Side-chain edits in a minibinder for a bacterial acyl-CoA thioesterase

Our target is a bacterial acyl-CoA thioesterase: MIRHSTNIRVRYRDTDQMGVVYHGVYLEFFETGRTELLRNCGMAYSNIERGGLLLPVLEASLQIHRPARYDELITVTAAMKEPVGVRLLIEYQIHREDLLLVAGTTTHVFTTADGMKPVRPPAGFLEVLRQADGVSS

We start from this minibinder: HNKKIVIKLMLIILPPSASEKAIKDAFLAIHEKFPFSFNVNINIKRQGGYIIIRVKAEEEVDQ

The two are predicted to dock like this:
């Protein structure tokens, strides 16, 4: 499993007139965390795209337990395990300090950039995930 | 002091041609629909080209 945490300061534009983060904005926070997770392990989106691949979102889930509010400092933690089959599952948690505010998931598939044809995860990508799962006997 | 938890559901189906704005507008509608809800669960899935958004929210109401 790879995991990465990213801090975000909630901006006024993220919130309604009561200072509460819009529900859809949490998906943008997830994207920020996902982007940094992939960058931190050497698999930034730009590298994937340079290889002629895209990584579109197939499904997303969002569980809002408590709202985030204007000017709060929140931490987005994204985590990814070795995939089962061709789909990648990324799990998210958003905390304010130790308090869980939001949980969620996204499911992805690698596709060709031309024609959007699903393909298996690249071997280099799988190797990074396997090494993070701690078995190199 | 009798309180009940009510489950609220919402289904939004957007066509394959739906713009990013249409998706954002759907999320704004969800946000406005459940102002007093907690444990809001939102699932988004593409099926047959359509965008299917399922919402389940919990709301506390007095009896």
């Amino acid at each position: 499993m790879i995991r990465h945490s990213t801090n975000i300061r909630v901006r006024y534009r993220d919130t309604d007139q009561m200072g509460v983060v819009y529900h859809g904005v949490y998906l943008e926070f997830f994207e920020t965390g996902r982007t940094e997770l992939l960058r931190n392990c050497g698999m930034a989106y730009s590298n994937i795209e340079r290889g002629g691949l895209l990584l579109p979102v197939l499904e997303a889930s969002l569980q809002i337990h408590r709202p985030a509010r204007y000017d709060e400092l929140i931490t987005v933690t994204a985590a990814m395990k070795e995939p089962v089959g061709v789909r990648l599952l990324i799990e998210y948690q958003i905390h304010r300090e130790d308090l869980l505010l939001v949980a969620g998931t996204t499911t992805h598939v690698f596709t060709t950039a031309d024609g959007m044809k699903p393909v298996r995860p690249p071997a280099g990508f799988l190797e990074v995930l396997r090494q993070a799962d701690g078995v190199s006997s | 002091h009798n309180k009940k938890i009510v489950i609220k559901l919402m289904l939004i189906i957007l066509p394959p041609s739906a713009s990013e704005k249409a998706i954002k507008d759907a999320f704004l509608a969800i946000h406005e629909k459940f102002p007093f809800s907690f444990n809001v669960n939102i699932n988004i899935k593409r099926q047959g080209g359509y965008i299917i958004i399922r919402v389940k929210a919990e709301e506390e109401v007095d009896q």

Nothing here has been measured, and every structure and outcome is a computed prediction.

We begin with H31W and I42L. Compared with the template, meaning the best design so far, this variant shows a loss of predicted affinity. Binder H31, on the helix, hydrogen bonds to target D16 and H23. Tryptophan spreads over more surface, reaching target V20 and V21, but gives up those bonds. On the binder's pairing strand, L42 loses the contact isoleucine makes with target H23. Either edit could be responsible, and we keep neither.

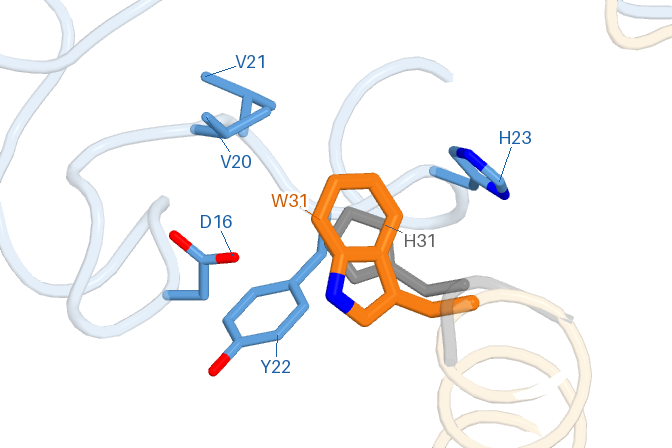
H31W beside target D16 and V20 to H23, with the old side chain gray, the new one orange and target residues blue. Dashes in these pictures mark polar contacts in a single prediction; the text goes by what most predictions agree on, which may be fewer bonds.

I42T, set against the template, is predicted to bind more strongly. Threonine keeps the backbone hydrogen bond to target L62, though it loses isoleucine's packing against target H23 and L62. Meanwhile binder I30 settles against target H23, which may compensate. I42T joins the template.

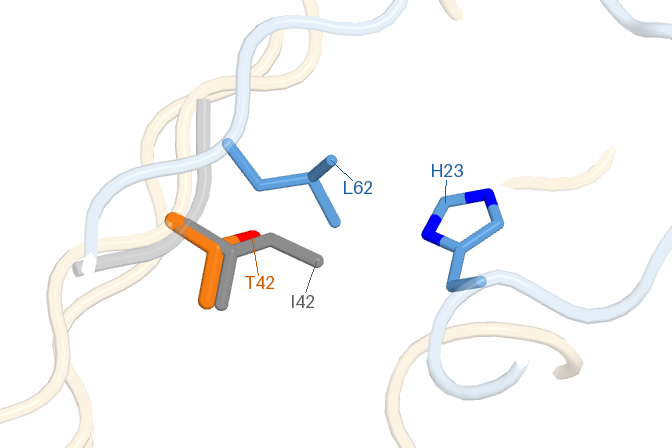
I42T with target H23 and L62.

For I30T, the prediction is a large setback. Isoleucine at this helix position rests against target H23, whereas threonine only grazes it. The ring plausibly prefers a nonpolar neighbor here, and I30 stays.

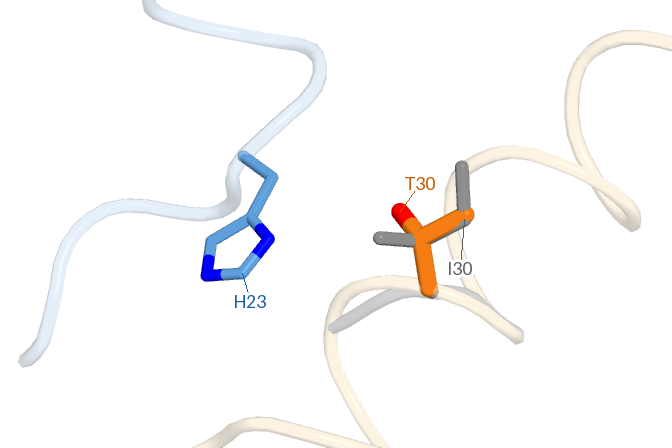
I30T with target H23.

H31D leaves the modelled hold on the target about as it was. The hydrogen bond to target D16 disappears, but aspartate still lies against target Y22 and H23 and still bonds to the backbone of H23. That backbone bond may therefore matter more than the one to D16. The template keeps histidine.

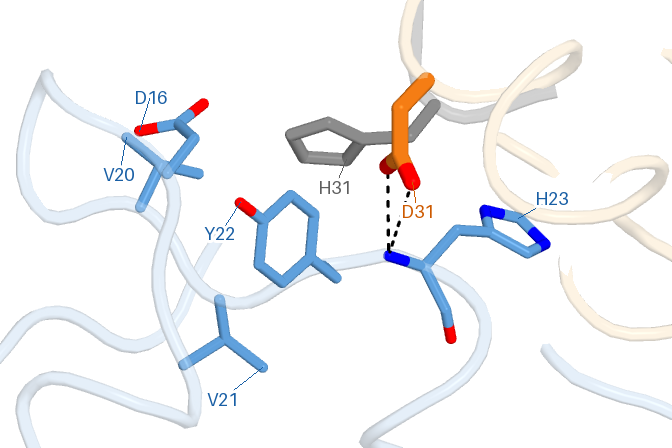
H31D among target D16, Y22 and H23.

With P35K, predicted affinity climbs. The proline, in a binder loop, has no lasting contact with the target, and lysine just brushes target D16. A positive charge near that acid could help, as could a more flexible loop. But binder N39 and N41 lose contacts with target I64 and Q63, respectively, so the explanation is incomplete. We carry P35K forward alongside I42T.

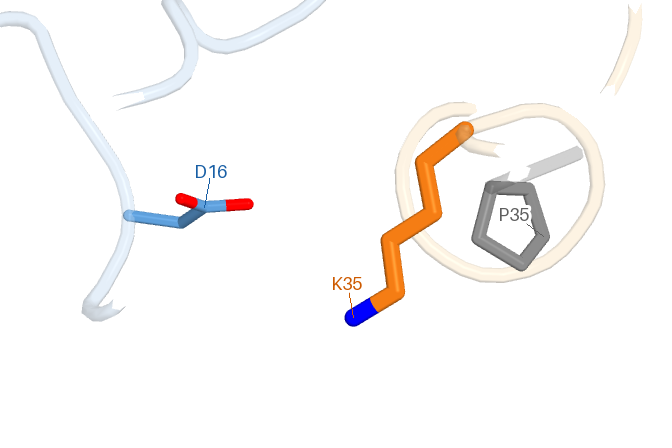
P35K with target D16.

The H31Y variant is expected to be far less able to bind. Tyrosine keeps a hydrogen bond to target D16 but loses the one to the backbone of target H23, and binder F27, I30 and T42 all lose contacts with that histidine. The larger ring seems to disturb the whole cluster, so we set it aside.

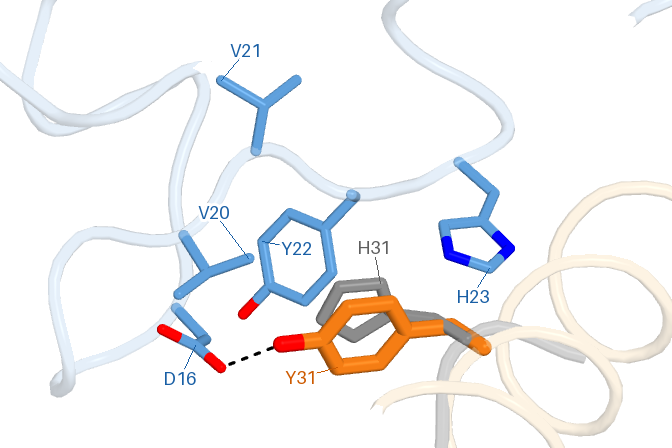
H31Y among target D16, Y22 and H23.

Compared with the template, the binder carrying I30Y and V40T shows a large loss of computed affinity. Tyrosine still leans on target H23. On the strand, threonine keeps the backbone bond to target I64 but loses valine's packing against target H23, which also loses its contacts with binder F27 and T42. A new salt bridge from binder K35 to target D16 is apparently not enough. We cannot separate the edits here, and both are dropped.

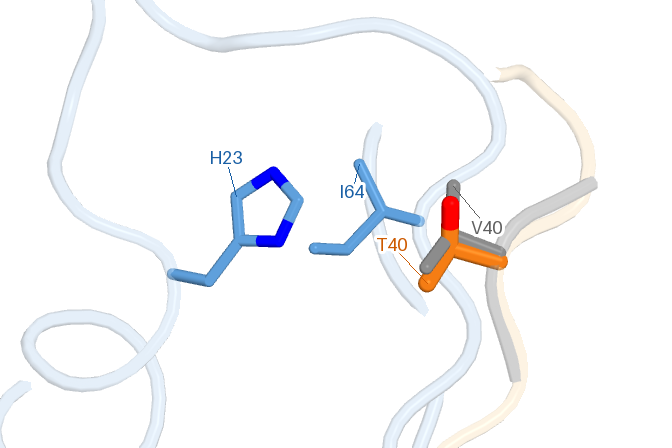
V40T with target H23 and I64.

H31L, against the template, is predicted to be far weaker. The variant cannot be placed reliably on the target, so we have no new contacts to read. Leucine's side chain cannot form histidine's hydrogen bonds to target D16 and the H23 backbone, which is a likely reason. H31 stays.

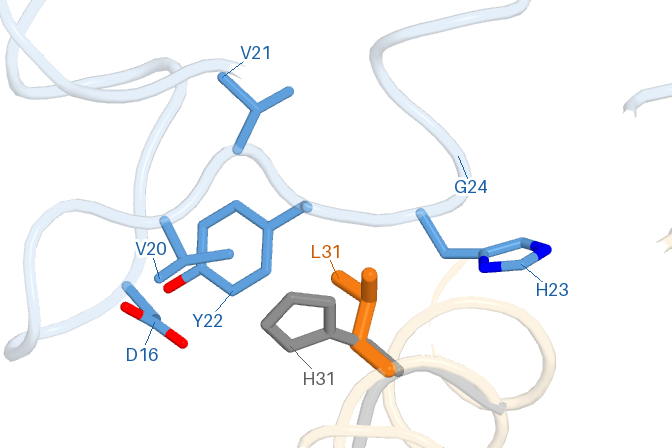
H31L laid onto the template's pose, near target D16 and V20 to G24.

For N41R, the prediction amounts to a neutral change. This strand asparagine only skims target L62 and Q63, while the longer arginine lies against Q63. The added contact appears to be worth little, and the template is unchanged.

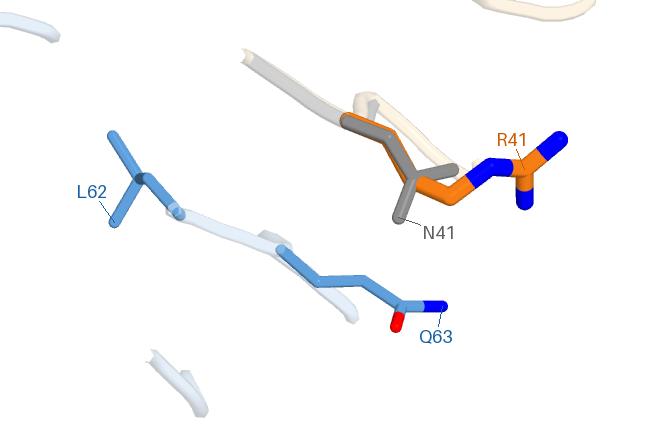
N41R with target L62 and Q63.

I30V with N43H leaves the predicted grip much the same. Valine, smaller but still branched and nonpolar, preserves the packing against target H23, although binder F27 loses its own contact there. On the strand, asparagine's faint touch on target A60 and S61 gives way to a histidine hydrogen bond with target E59. The effects may be small or may cancel, and we do not adopt the pair.

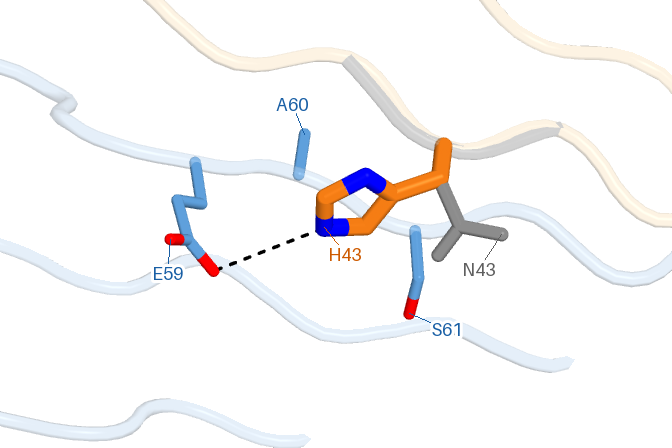
N43H with target E59, A60 and S61.

When F27R and K45R are made together, predicted affinity slips. In the template, the helix residue F27 sits against target H23, G24 and L27, and the strand residue K45 lies along target E59. Neither arginine finds a stable contact, and the binder takes a different pose. Putting a charge on a largely nonpolar patch is a plausible cause, though either edit could contribute. We keep the template.

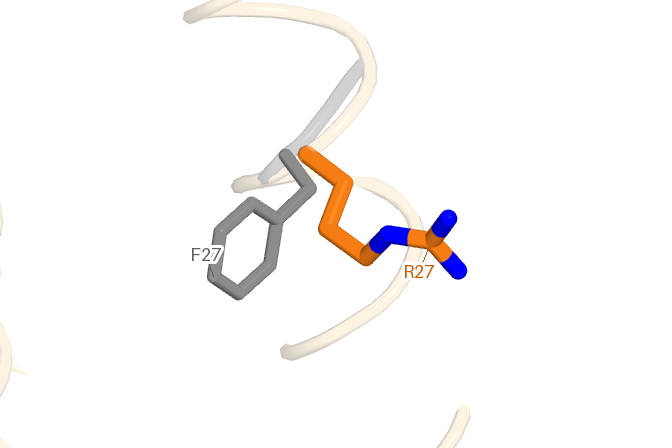
F27R with the old binder laid onto the new pose and no target residue near enough to draw.

The variant with F27Y and K45L is expected to be much less able to bind. Again the pose changes, and both positions lose their hold on the target. The added hydroxyl may fit poorly by target G24 and L27, and leucine removes a positive charge beside target E59. We cannot say which matters more, and neither is kept.

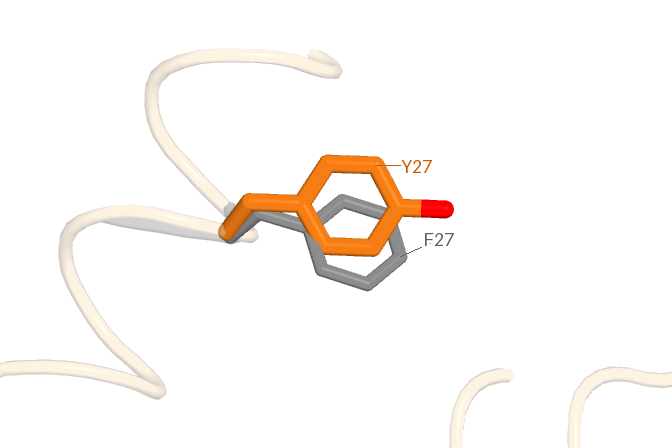
F27Y with the old binder laid onto the new pose, where no target residue is close enough to show.

Relative to the template, the binder carrying I30M shows a loss of predicted affinity. Methionine still meets target H23, but binder F27 and T42 lose their contacts with it, and binder E32 comes close to the like charge of target D16. A long, flexible chain may support this cluster less well than a compact, branched one. The edit is dropped.

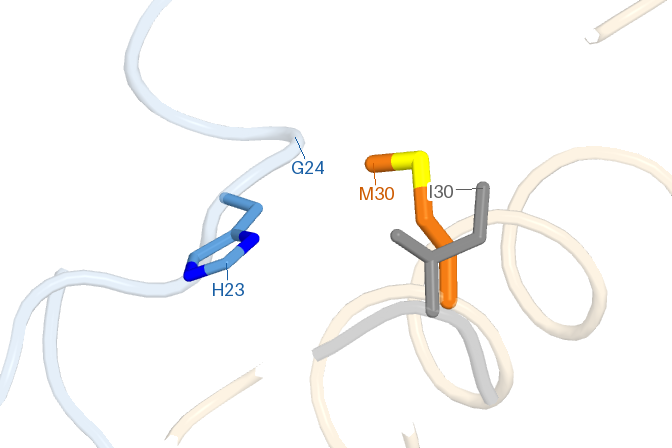
I30M with target H23 and G24.

F27N with T42Y, against the template, comes out far weaker in the prediction. Tyrosine keeps threonine's hydrogen bonds and adds packing against target H23 and L62. The small, polar asparagine, however, abandons the patch that phenylalanine covers, while binder I30 and I44 lose their packing against target H23 and A60, respectively. That points toward position 27 without proving it. We take neither edit.

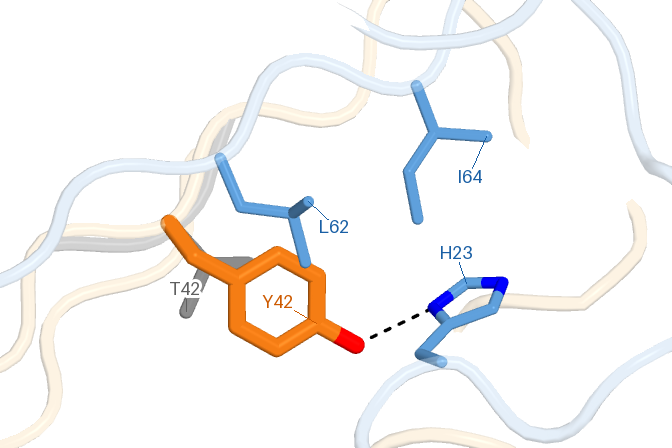
T42Y with target H23, L62 and I64.

For I30V with T42I, the predicted result is an improvement. Isoleucine returns to position 42, trading threonine's hydrogen bond to target H23 for packing against target H23 and L62, while V30 touches H23 only lightly. Binder H31 gains a hydrogen bond to that histidine, and binder N39 and V40 regain contacts with target I64. Since threonine is favored earlier, with I30 and P35 present, the best choice at 42 seems to depend on the surrounding sequence. Both edits enter the template.

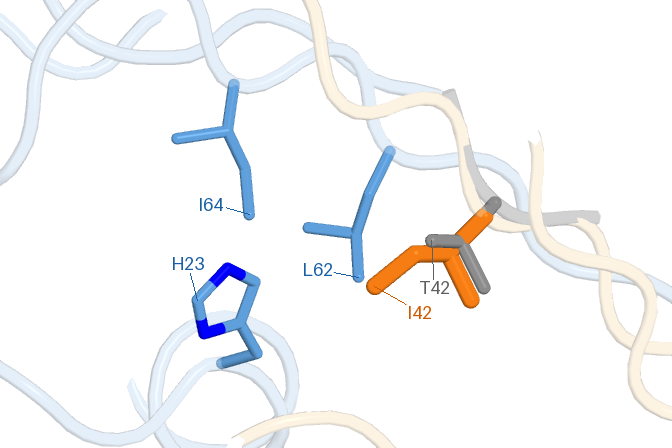
T42I with target H23, L62 and I64.

L9Y with V40T leaves the modelled hold about where it was. Binder position 9, on another strand, makes no sustained target contact with either side chain. T40 keeps its backbone bond but loses valine's packing against target H23 and I64. Binder V30 and F34 close in on target H23, perhaps making up the difference. The template stands.

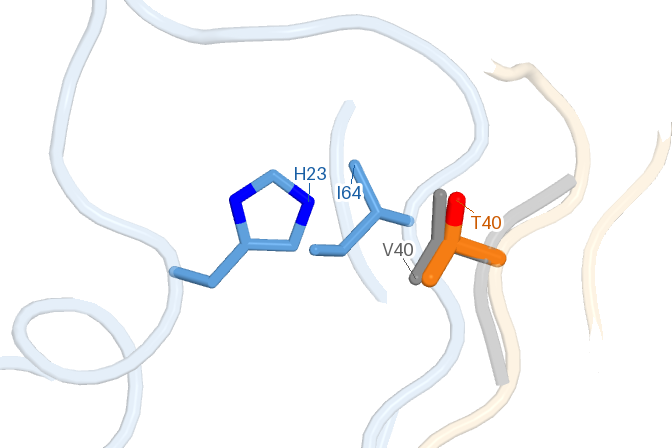
V40T beside target H23 and I64.

The best design overall differs from the start by I30V and P35K, and is predicted to bind far better, with a confidently modelled interface: HNKKIVIKLMLIILPPSASEKAIKDAFLAVHEKFKFSFNVNINIKRQGGYIIIRVKAEEEVDQ

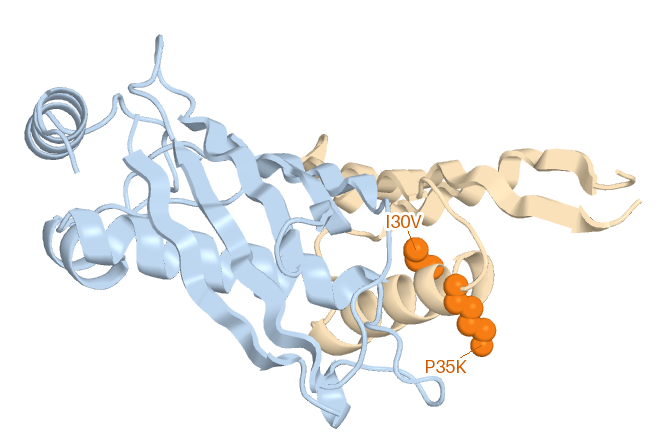
The final complex, with the target pale blue, the binder pale orange and the side chains changed by I30V and P35K as orange spheres.

So what does this target want? The predictions favor a binder strand that pairs, backbone to backbone, with target L58, A60, L62 and I64, and a helix that helps it enclose target H23. On that helix, they favor phenylalanine at 27 against target G24 and L27, a compact nonpolar side chain at 30, and histidine at 31, bonding to target D16 and the H23 backbone. Aspartate, which keeps that backbone bond, is tolerated.

Elsewhere on the binder, they favor lysine over proline at 35. The best design also has valine at 40, lysine at 45 beside target E59, and isoleucine at 42, a choice to weigh together with its neighbors. Extra contacts from binder positions 41 and 43 bring no evident gain. The things to avoid, on these predictions, are tyrosine or leucine at 31 and threonine or methionine at 30. Judging only from paired edits, we should also be wary of tryptophan at 31, tyrosine at 30, and polar or charged replacements for binder F27.